# Mutating an antibody against a bacterial HicB-like antitoxin

The target is a bacterial protein containing a HicB-like antitoxin domain: MKKDLTYFESLPWRVIIDPERQDDGSVIFVASHPDFDGVLGTGETPEEALTDLYAARRSMIEALLAEGYPVPEPTVTPFAVE

The starting antibody Fv, numbered sequentially along each chain: VH: QVQLQESGPGLVKPSETLSLTCTVSGGSIKGNYNQWGWIRQPPGKGLEWIGSINYEGSPLYNPSLKSRVTISVDTSKNQFSLKMNSMTAADTAVYYCARLKLVLLDLRTRIYVTYFDYWGQGTLVTVSS VL: QSALTQPPSVSGAPGQRVAISCTGSSANIGPDTPVHWYQQLPRTAPKLLIYGSSKRASGVPDRFSGSQSGTSASLVITGLQPEDEADYFCQSRDKKLKAHVFGTGTKVTVL

Modelled complex:
């Protein structure tokens, strides 16, 4: 099975969005994937940061595939029941 | 610190297959954003990238050599290898193994670059009858 | 023929400035395909000198600098020292060939 851009973008990537207070008192948001090192997005809202994160992720996956590097895959932690 | 060391025969007969191995020490071949490559240099001449491989075993080859080159990786031995078929006198060269590293050059423009940051010492391969 | 062209040799006296050009095409030198430079001392492996067209590798003296304009790149050595006598190669990614390509190489002679 060929793993292409669509495959990697469909994986269950975890997202962390952190508010970051600036010197002028304003807040920006930084979005990241814990399992995808070197990929992050920013924005004035969480939604903008998430959109920017997805653009960064796409760029990184495209670069990794085009240059012959392995693309990371997220670690899925099973949800414990009972 | 990562170190690379080439091993294999220094003499190959015309039409035969070159086989070289590169042993990686001081770090794992499974590192993120790395490839493992082969480059050659005929005596007194320039450098030619032969090909590279990632730790999952997916190779890339120089199109000019692709028909006679096979690169493989053995993660359990922390090694990768080169086989080159149908050797001729024109293939006499110093053969280097090297690490290719992907680096994000500029976050705003999202420019990614690949360069060769660690090199083995090289091994001379002579093709002669 | 190499996809990246360099002059075969340049020379200078100690303390002088020398410049090495690397000429390519839109397929291999541009904003998203910067140039890397390697120094090769006699009978040794190449060593990374400049990456991303202008960034010095760790431990490289600031008398080495790099730049890029259009489809060409340049390595400049100021304050030329006897130990700078070596071969210098540029390298980039060629998007059309899908290959890493090296320049033809330049021998720097210190007079």
């Amino acid at each position: 099975m060929k793993k292409d851009l669509t495959y990697f973008e469909s994986l269950p990537w975890r997202v962390i969005i952190d508010p970051e207070r600036q010197d002028d008192g304003s807040v920006i948001f930084v979005a990241s994937h814990p399992d995808f090192d070197g990929v992050l997005g920013t924005g004035e809202t969480p939604e903008e940061a998430l959109t920017d994160l997805y653009a960064a992720r796409r760029s990184m996956i495209e670069a990794l595939l085009a240059e012959g590097y392995p693309v990371p895959e997220p670690t899925v932690t099973p949800f414990a029941v009972e | 610190q990562v170190q690379l060391q080439e091993s294999g025969p220094g003499l190959v007969k015309p039409s035969e297959t070159l086989s070289l191995t590169c042993t990686v020490s001081g770090g794992s071949i499974k590192g993120n954003y790395n490839q493992w490559g082969w480059i050659r240099q005929p005596p007194g001449k320039g450098l030619e990238w032969i090909g590279s491989i990632n730790y999952e075993g997916s190779p890339l080859y120089n199109p000019s050599l692709k028909s006679r080159v096979t690169i493989s990786v053995d993660t359990s031995k922390n090694q990768f290898s080169l086989k080159m078929n149908s050797m001729t006198a024109a293939d006499t060269a110093v053969y280097y193994c090297a690490r290719l590293k992907l680096v994000l050059l500029d976050l705003r423009t999202r420019i990614y670059v690949t360069y060769f940051d660690y090199w083995g010492q090289g091994t001379l391969v002579t093709v002669s009858s | 023929q190499s996809a990246l062209t360099q002059p075969p040799s340049v020379s200078g006296a100690p303390g002088q400035r020398v410049a090495i050009s690397c000429t390519g095409s839109s397929a291999n030198i541009g904003p998203d395909t910067p140039v890397h430079w390697y120094q090769q001392l006699p009978r040794t492996a190449p060593k990374l000198l400049i990456y991303g067209s202008s960034k010095r590798a760790s431990g490289v003296p600031d008398r080495f600098s790099g730049s890029q304009s259009g489809t060409s790149a340049s390595l400049v050595i100021t304050g030329l020292q006897p130990e700078d006598e070596a071969d210098y190669f540029c390298q980039s990614r060629d998007k059309k060939l899908k290959a890493h390509v090296f320049g033809t190489g330049t021998k720097v002679t210190v007079l």

Every structure and effect described here is computed, resting on a model's assessment of the predicted interface rather than on measurement.

## 1. Heavy Glu56Asp and Leu102Tyr

Problem: Do heavy Glu56Asp and Leu102Tyr weaken binding?

Solution: Yes, predicted binding falls sharply. Originally, heavy Glu56 rests on target Pro70, and heavy Leu102 on target Met60, Leu64 and Tyr69. A tyrosine hydroxyl may suit that greasy patch poorly, but the variant cannot be placed reliably and either mutation could be responsible. The starting design remains the parent sequence, which only an improvement replaces.

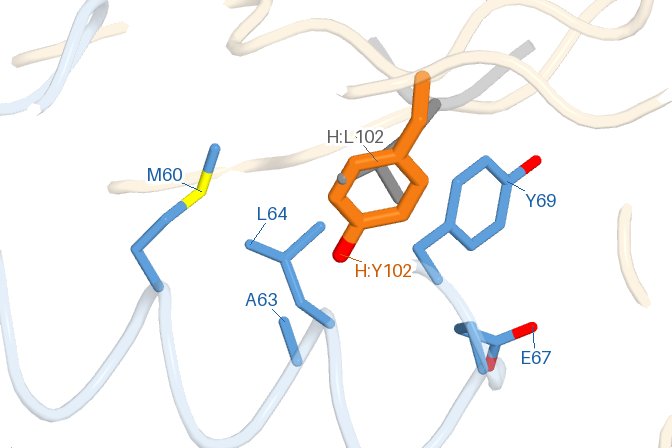
Heavy Leu102Tyr, with the old side chain gray, the new one orange, and target residues including Met60, Leu64 and Tyr69 blue. Each close-up shows one of several predicted models, with close polar atoms joined by dashes; a bond that most other predictions lack is treated as absent in the text.

## 2. Heavy Tyr33Met and Leu100Ile

Problem: If heavy Tyr33Met and Leu100Ile were made, would binding suffer?

Solution: Yes, binding is expected to suffer. Heavy Tyr33 hydrogen-bonds to the target's Asp37 backbone and lies against its Met60, Leu64 and Pro72, while heavy Leu100 only grazes target Tyr69. Methionine lacks both ring and hydroxyl, a plausible cost, though the new contacts are uncertain.

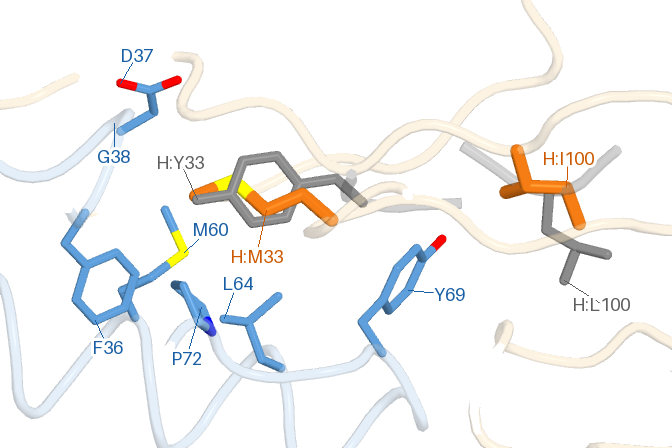
Heavy Tyr33Met and Leu100Ile with target Asp37, Met60 and Tyr69.

## 3. Heavy Arg110Gln

Problem: How does heavy Arg110Gln affect recognition of the target?

Solution: Predicted recognition suffers. The arginine forms a salt bridge with target Asp52 and touches target Ala56 and Ser59. No dependable complex emerges for the variant, but neutral glutamine cannot pair charges, which probably explains the loss.

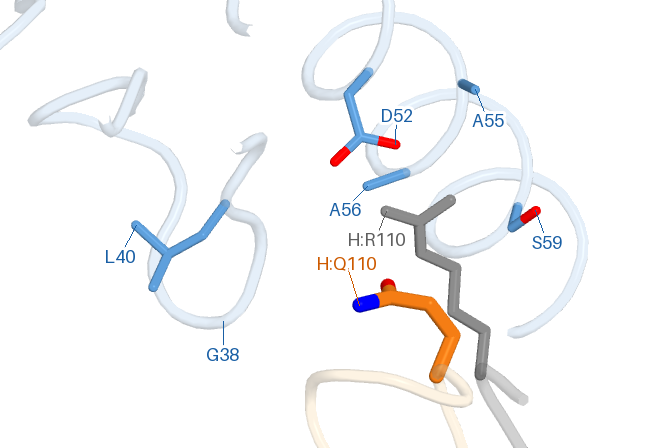
Heavy Arg110Gln with target Asp52, Ala56 and Ser59.

## 4. Heavy Leu100Tyr and light Arg93Ile

Problem: I need a binder at least as good as the parent sequence. Does heavy Leu100Tyr with light Arg93Ile clear that bar?

Solution: No, it is predicted to fall far short. Isoleucine removes light Arg93's salt bridge to target Glu67, while tyrosine adds bulk where heavy Leu100 brushed target Tyr69. Either could hurt, and the modelled arrangement is too uncertain to say which.

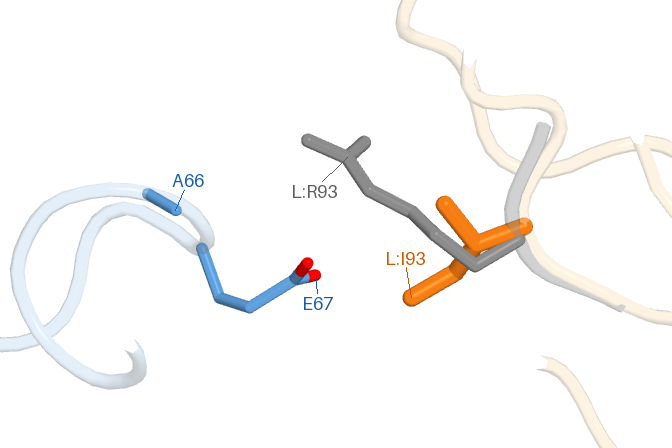
Light Arg93Ile, overlaid on the parent sequence's pose, with target Ala66 and Glu67.

## 5. Heavy Tyr33Asn and Tyr112Trp

Problem: Do heavy Tyr33Asn and Tyr112Trp weaken binding?

Solution: Yes, severely, according to the model, which finds no convincing placement. Asparagine is probably too short to replace heavy Tyr33's contacts, and tryptophan may crowd the spot where heavy Tyr112 meets target Met60 and Ala63. Their effects cannot be separated.

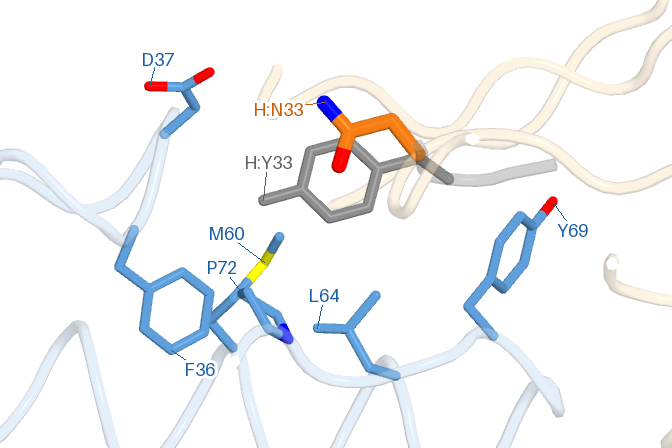
Heavy Tyr33Asn with target Asp37, Met60, Leu64 and Pro72.

## 6. Heavy Tyr33Arg and Asn54Gln

Problem: Would binding suffer with heavy Tyr33Arg and Asn54Gln?

Solution: Yes, predicted binding declines. Arginine brings charge to heavy Tyr33's largely nonpolar site, and glutamine's extra carbon could misalign heavy Asn54's hydrogen bond to the target's Gly68 backbone. Without a trustworthy structure, both explanations are tentative.

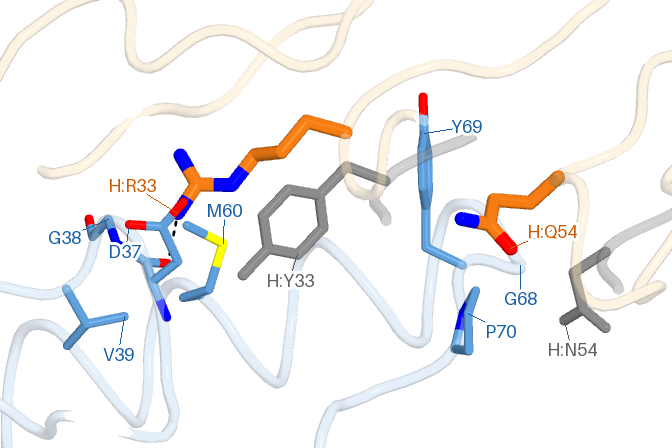
Heavy Tyr33Arg and Asn54Gln with target Asp37, Gly68 and Pro70.

## 7. Heavy Leu102Phe

Problem: What does heavy Leu102Phe do to recognition?

Solution: Predicted recognition improves. This CDR-H3 position keeps its contacts with target Met60, Leu64 and Tyr69 and adds Ala63, suggesting that the ring fills the hydrophobic patch more completely.

Elsewhere, heavy Asn32 reaches target Pro72, heavy Leu107 meets target Leu40, and heavy Tyr112 hydrogen-bonds to the target's Met60 backbone, although heavy Glu56 leaves target Pro70. This variant becomes the parent sequence.

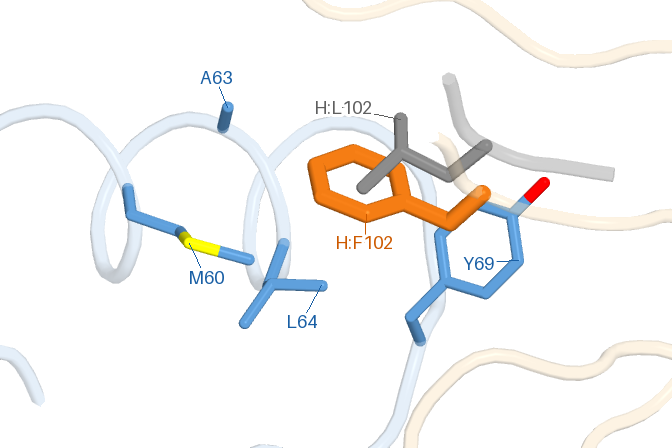
Heavy Leu102Phe with target Met60, Ala63, Leu64 and Tyr69.

## 8. Heavy Leu60Val and Tyr112Phe

Problem: Is the variant with heavy Leu60Val and Tyr112Phe at least as good as the parent sequence?

Solution: Yes, it is a predicted match, so neither mutation is kept. The shorter valine only skims target Glu67 and Gly68. Phenylalanine loses the backbone hydrogen bond but still covers target Ser59, Met60 and Ala63. The ring may matter more than the hydroxyl, though a new hydrogen bond from heavy Thr114 to target Glu67 could compensate.

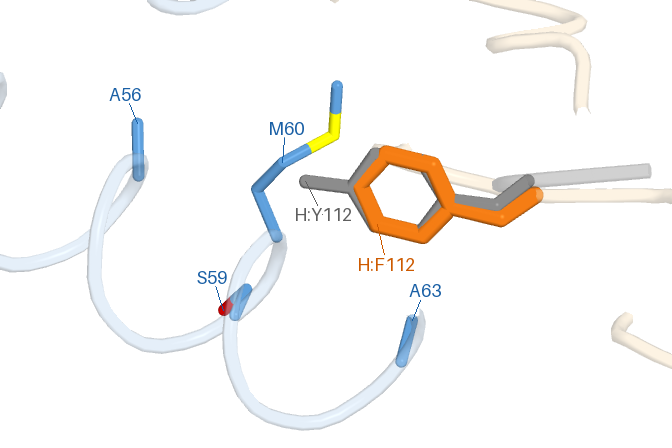
Heavy Tyr112Phe with target Ser59, Met60 and Ala63.

## 9. Heavy Leu60Arg and Val113Ala

Problem: Do heavy Leu60Arg and Val113Ala weaken binding?

Solution: No, modelled binding looks unaffected. Arginine trades leucine's contact with target Glu67 for a hydrogen bond to the target's Leu65 backbone, and heavy Leu100 settles against target Tyr69. Heavy position 113 has no lasting target contact before or after. The parent sequence stands.

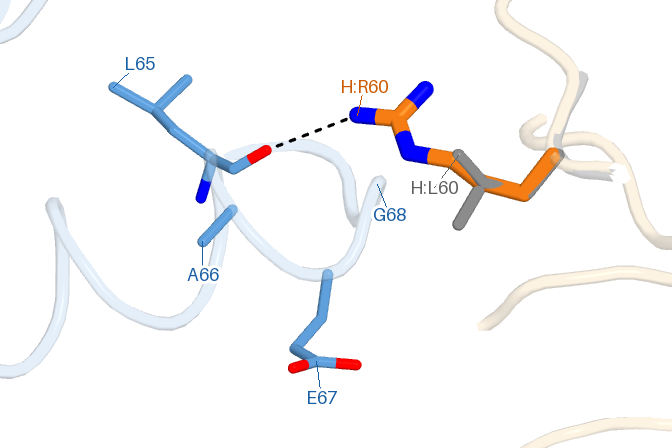
Heavy Leu60Arg with target Leu65, Glu67 and Gly68.

## 10. Heavy Leu60Arg and Leu104Ile

Problem: If heavy Leu60Arg and Leu104Ile were made, would binding suffer?

Solution: No, predicted binding actually improves, and both mutations carry forward. Arginine again reaches the target's Leu65 backbone, near a helix end where carbonyls often welcome hydrogen-bond donors. Isoleucine keeps leucine's contact with target Gly38 and adds Met60. That extra packing may be the difference from variant 9, unless heavy Val113Ala masked a benefit from the arginine there.

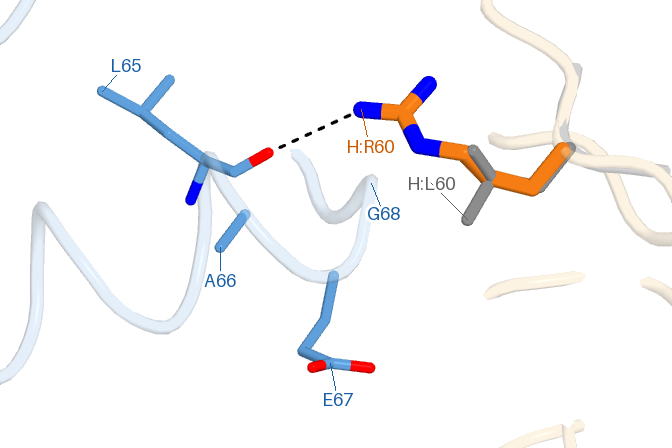
Heavy Leu60Arg with target Leu65 through Gly68.

## 11. Heavy Gln35Leu and Thr114Val

Problem: How do heavy Gln35Leu and Thr114Val affect recognition?

Solution: Predicted recognition is essentially the same, and neither is adopted. Heavy position 35 loses its hydrogen bond to the target's Glu67 backbone, and heavy 114 its bond to target Tyr69. Both replacements still nestle against that tyrosine, which now bonds to heavy Leu100's backbone, perhaps offsetting the losses.

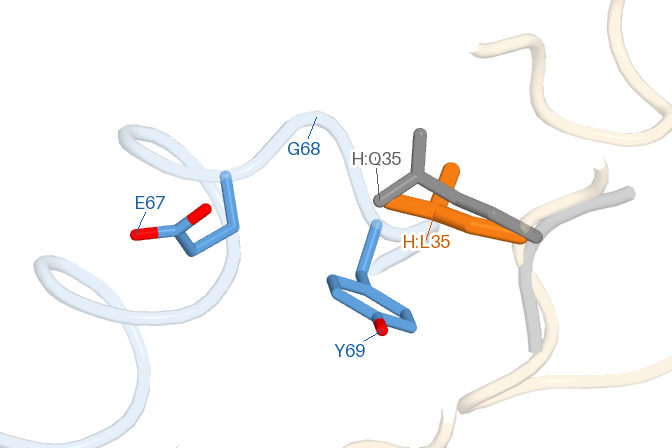
Heavy Gln35Leu with target Glu67, Gly68 and Tyr69.

## 12. Heavy Gly31Arg and Asn32Gln

Problem: Do heavy Gly31Arg and Asn32Gln clear the bar set by the parent sequence?

Solution: Yes, they are predicted to surpass it, and both are kept. In CDR-H1, glycine just grazed target Pro70 and arginine makes no steady contact, while glutamine touches target Pro72 as asparagine did. Heavy Thr114 gains a hydrogen bond to target Glu67, but the mutated residues' own contacts do not explain the improvement.

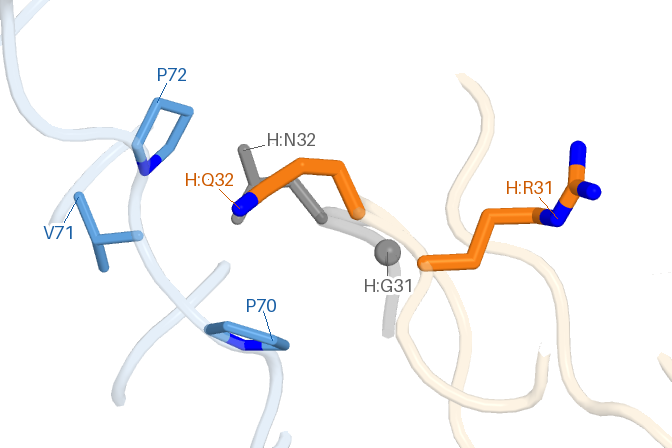
Heavy Gly31Arg and Asn32Gln with target Pro70, Val71 and Pro72.

## 13. Heavy Phe102Leu and Arg110Lys

Problem: Do heavy Phe102Leu and Arg110Lys weaken binding?

Solution: No, computed binding holds steady, and the parent sequence stays. Leucine retains only target Tyr69 from the ring's contacts, and heavy Tyr33 slips off target Met60 and Pro72. Lysine preserves the salt bridge to target Asp52 and hydrogen-bonds to the target backbone at Leu40 instead of Asp52. Since phenylalanine outperformed leucine in variant 7, lysine may be compensating.

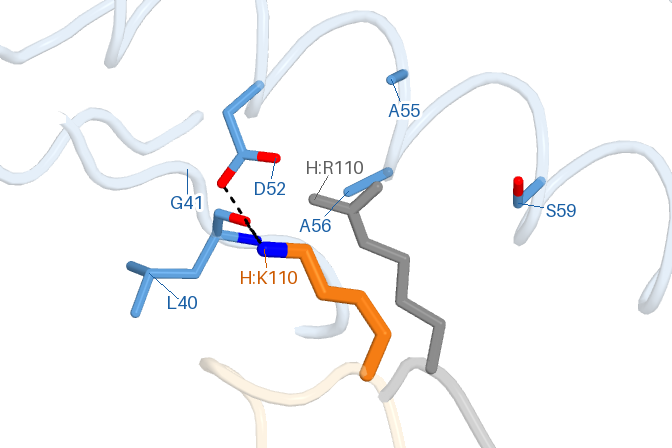
Heavy Arg110Lys with target Leu40, Asp52 and Ala56.

## 14. Heavy Arg110Gln

Problem: Would binding suffer if heavy Arg110Gln were made in the current parent sequence?

Solution: Yes, predicted binding suffers greatly. Glutamine still touches target Ala56 but loses both the salt bridge and the backbone hydrogen bond to target Asp52. Heavy Tyr33 and Phe102 also shed contacts, suggesting that the charge pair steadies the wider interface.

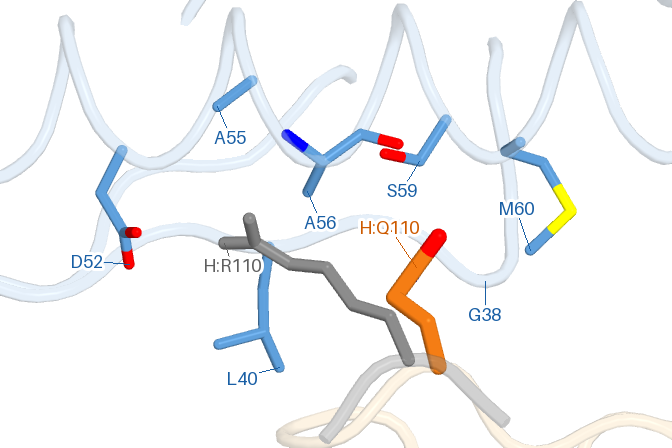
Heavy Arg110Gln with target Asp52, Ala55 and Ala56.

## 15. Heavy Tyr55Ile and Thr114Leu

Problem: What effect do heavy Tyr55Ile and Thr114Leu have on recognition?

Solution: Predicted recognition suffers badly, leaving the complex's geometry unclear. Isoleucine removes an aromatic ring from target Pro70, and leucine cannot make threonine's hydrogen bonds to target Glu67 and Tyr69. Valine was tolerated at heavy 114 in variant 11, so leucine's bulk or the missing ring seems a likelier cause than lost polarity.

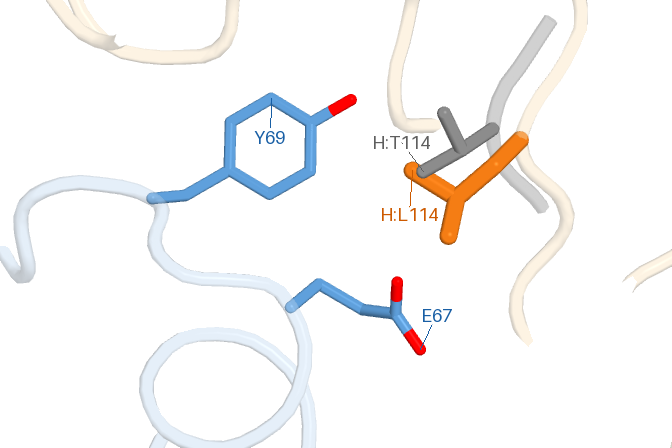
Heavy Thr114Leu with target Glu67 and Tyr69.

## 16. Heavy Asn54Phe

Problem: Does heavy Asn54Phe at least match the parent sequence?

Solution: No, it falls far short in the prediction. Asparagine hydrogen-bonds to the target's Gly68 backbone while touching its Pro70. Phenylalanine's side chain cannot form that bond and may be too large, though no reliable structure shows where it goes.

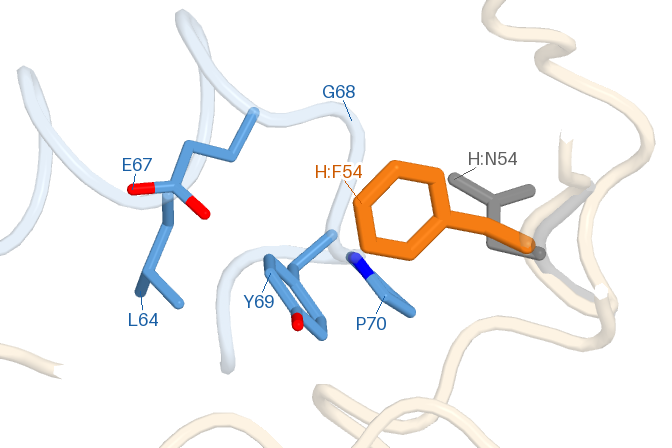
Heavy Asn54Phe, overlaid on the parent sequence's pose, with target Gly68, Tyr69 and Pro70.

## 17. Heavy Gln32Tyr and Arg110Phe

Problem: Do heavy Gln32Tyr and Arg110Phe weaken binding?

Solution: Yes, predicted binding weakens, so both are discarded. Tyrosine extends glutamine's contact with target Pro72 to Pro70 and Val71, while phenylalanine leaves target Asp52 for Ser59, Met60 and Ala63. The new packing apparently cannot replace the salt bridge and the contacts lost by heavy Tyr33, Arg60 and Ile104.

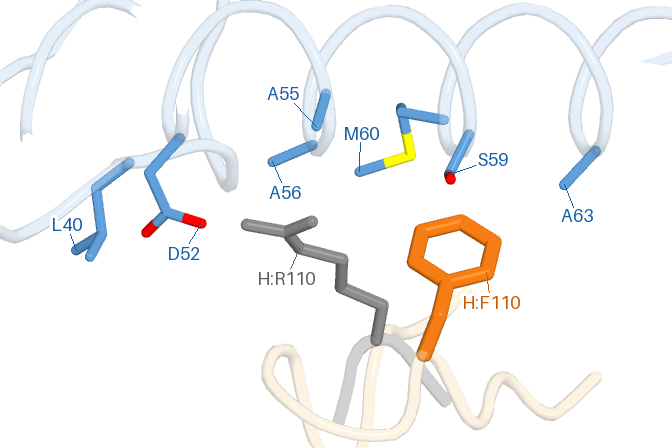
Heavy Arg110Phe with target Asp52, Ser59, Met60 and Ala63.

## What this target wants from a binder

The best design is variant 12, carrying heavy Gly31Arg, Asn32Gln, Leu60Arg, Leu102Phe and Leu104Ile. It is predicted to bind far better than the start.

Its sequence: VH: QVQLQESGPGLVKPSETLSLTCTVSGGSIKRQYNQWGWIRQPPGKGLEWIGSINYEGSPRYNPSLKSRVTISVDTSKNQFSLKMNSMTAADTAVYYCARLKFVILDLRTRIYVTYFDYWGQGTLVTVSS VL: QSALTQPPSVSGAPGQRVAISCTGSSANIGPDTPVHWYQQLPRTAPKLLIYGSSKRASGVPDRFSGSQSGTSASLVITGLQPEDEADYFCQSRDKKLKAHVFGTGTKVTVL

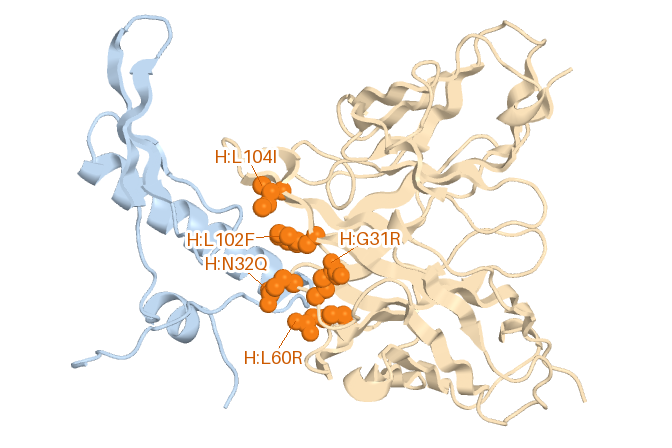
The final complex, with the target pale blue, the binder pale orange and side chains changed from the start as orange spheres.

The predictions favor a hydrophobic centre over target Met60, Ala63, Leu64 and Tyr69, built from phenylalanine at heavy 102, tyrosine at heavy 33, and tyrosine or phenylalanine at heavy 112. Beside it, they favor a positive charge at heavy 110 facing target Asp52: arginine, or possibly lysine. Small, polar asparagine suits heavy 54, against the target's Gly68 backbone.

Evidence from paired mutations is less direct. It supports light Arg93 opposite target Glu67, heavy Tyr55 on target Pro70, heavy Arg60 together with Ile104, and heavy Arg31 together with Gln32. Heavy 35 and 114 appear to accept nonpolar residues of similar size.

The predictions most clearly argue against neutralising heavy 110 or putting a bulky ring at heavy 54. Replacing heavy Tyr33 also looks risky, as does introducing tyrosine at heavy 102, tryptophan at heavy 112 or leucine at heavy 114, although each was tried only alongside another mutation.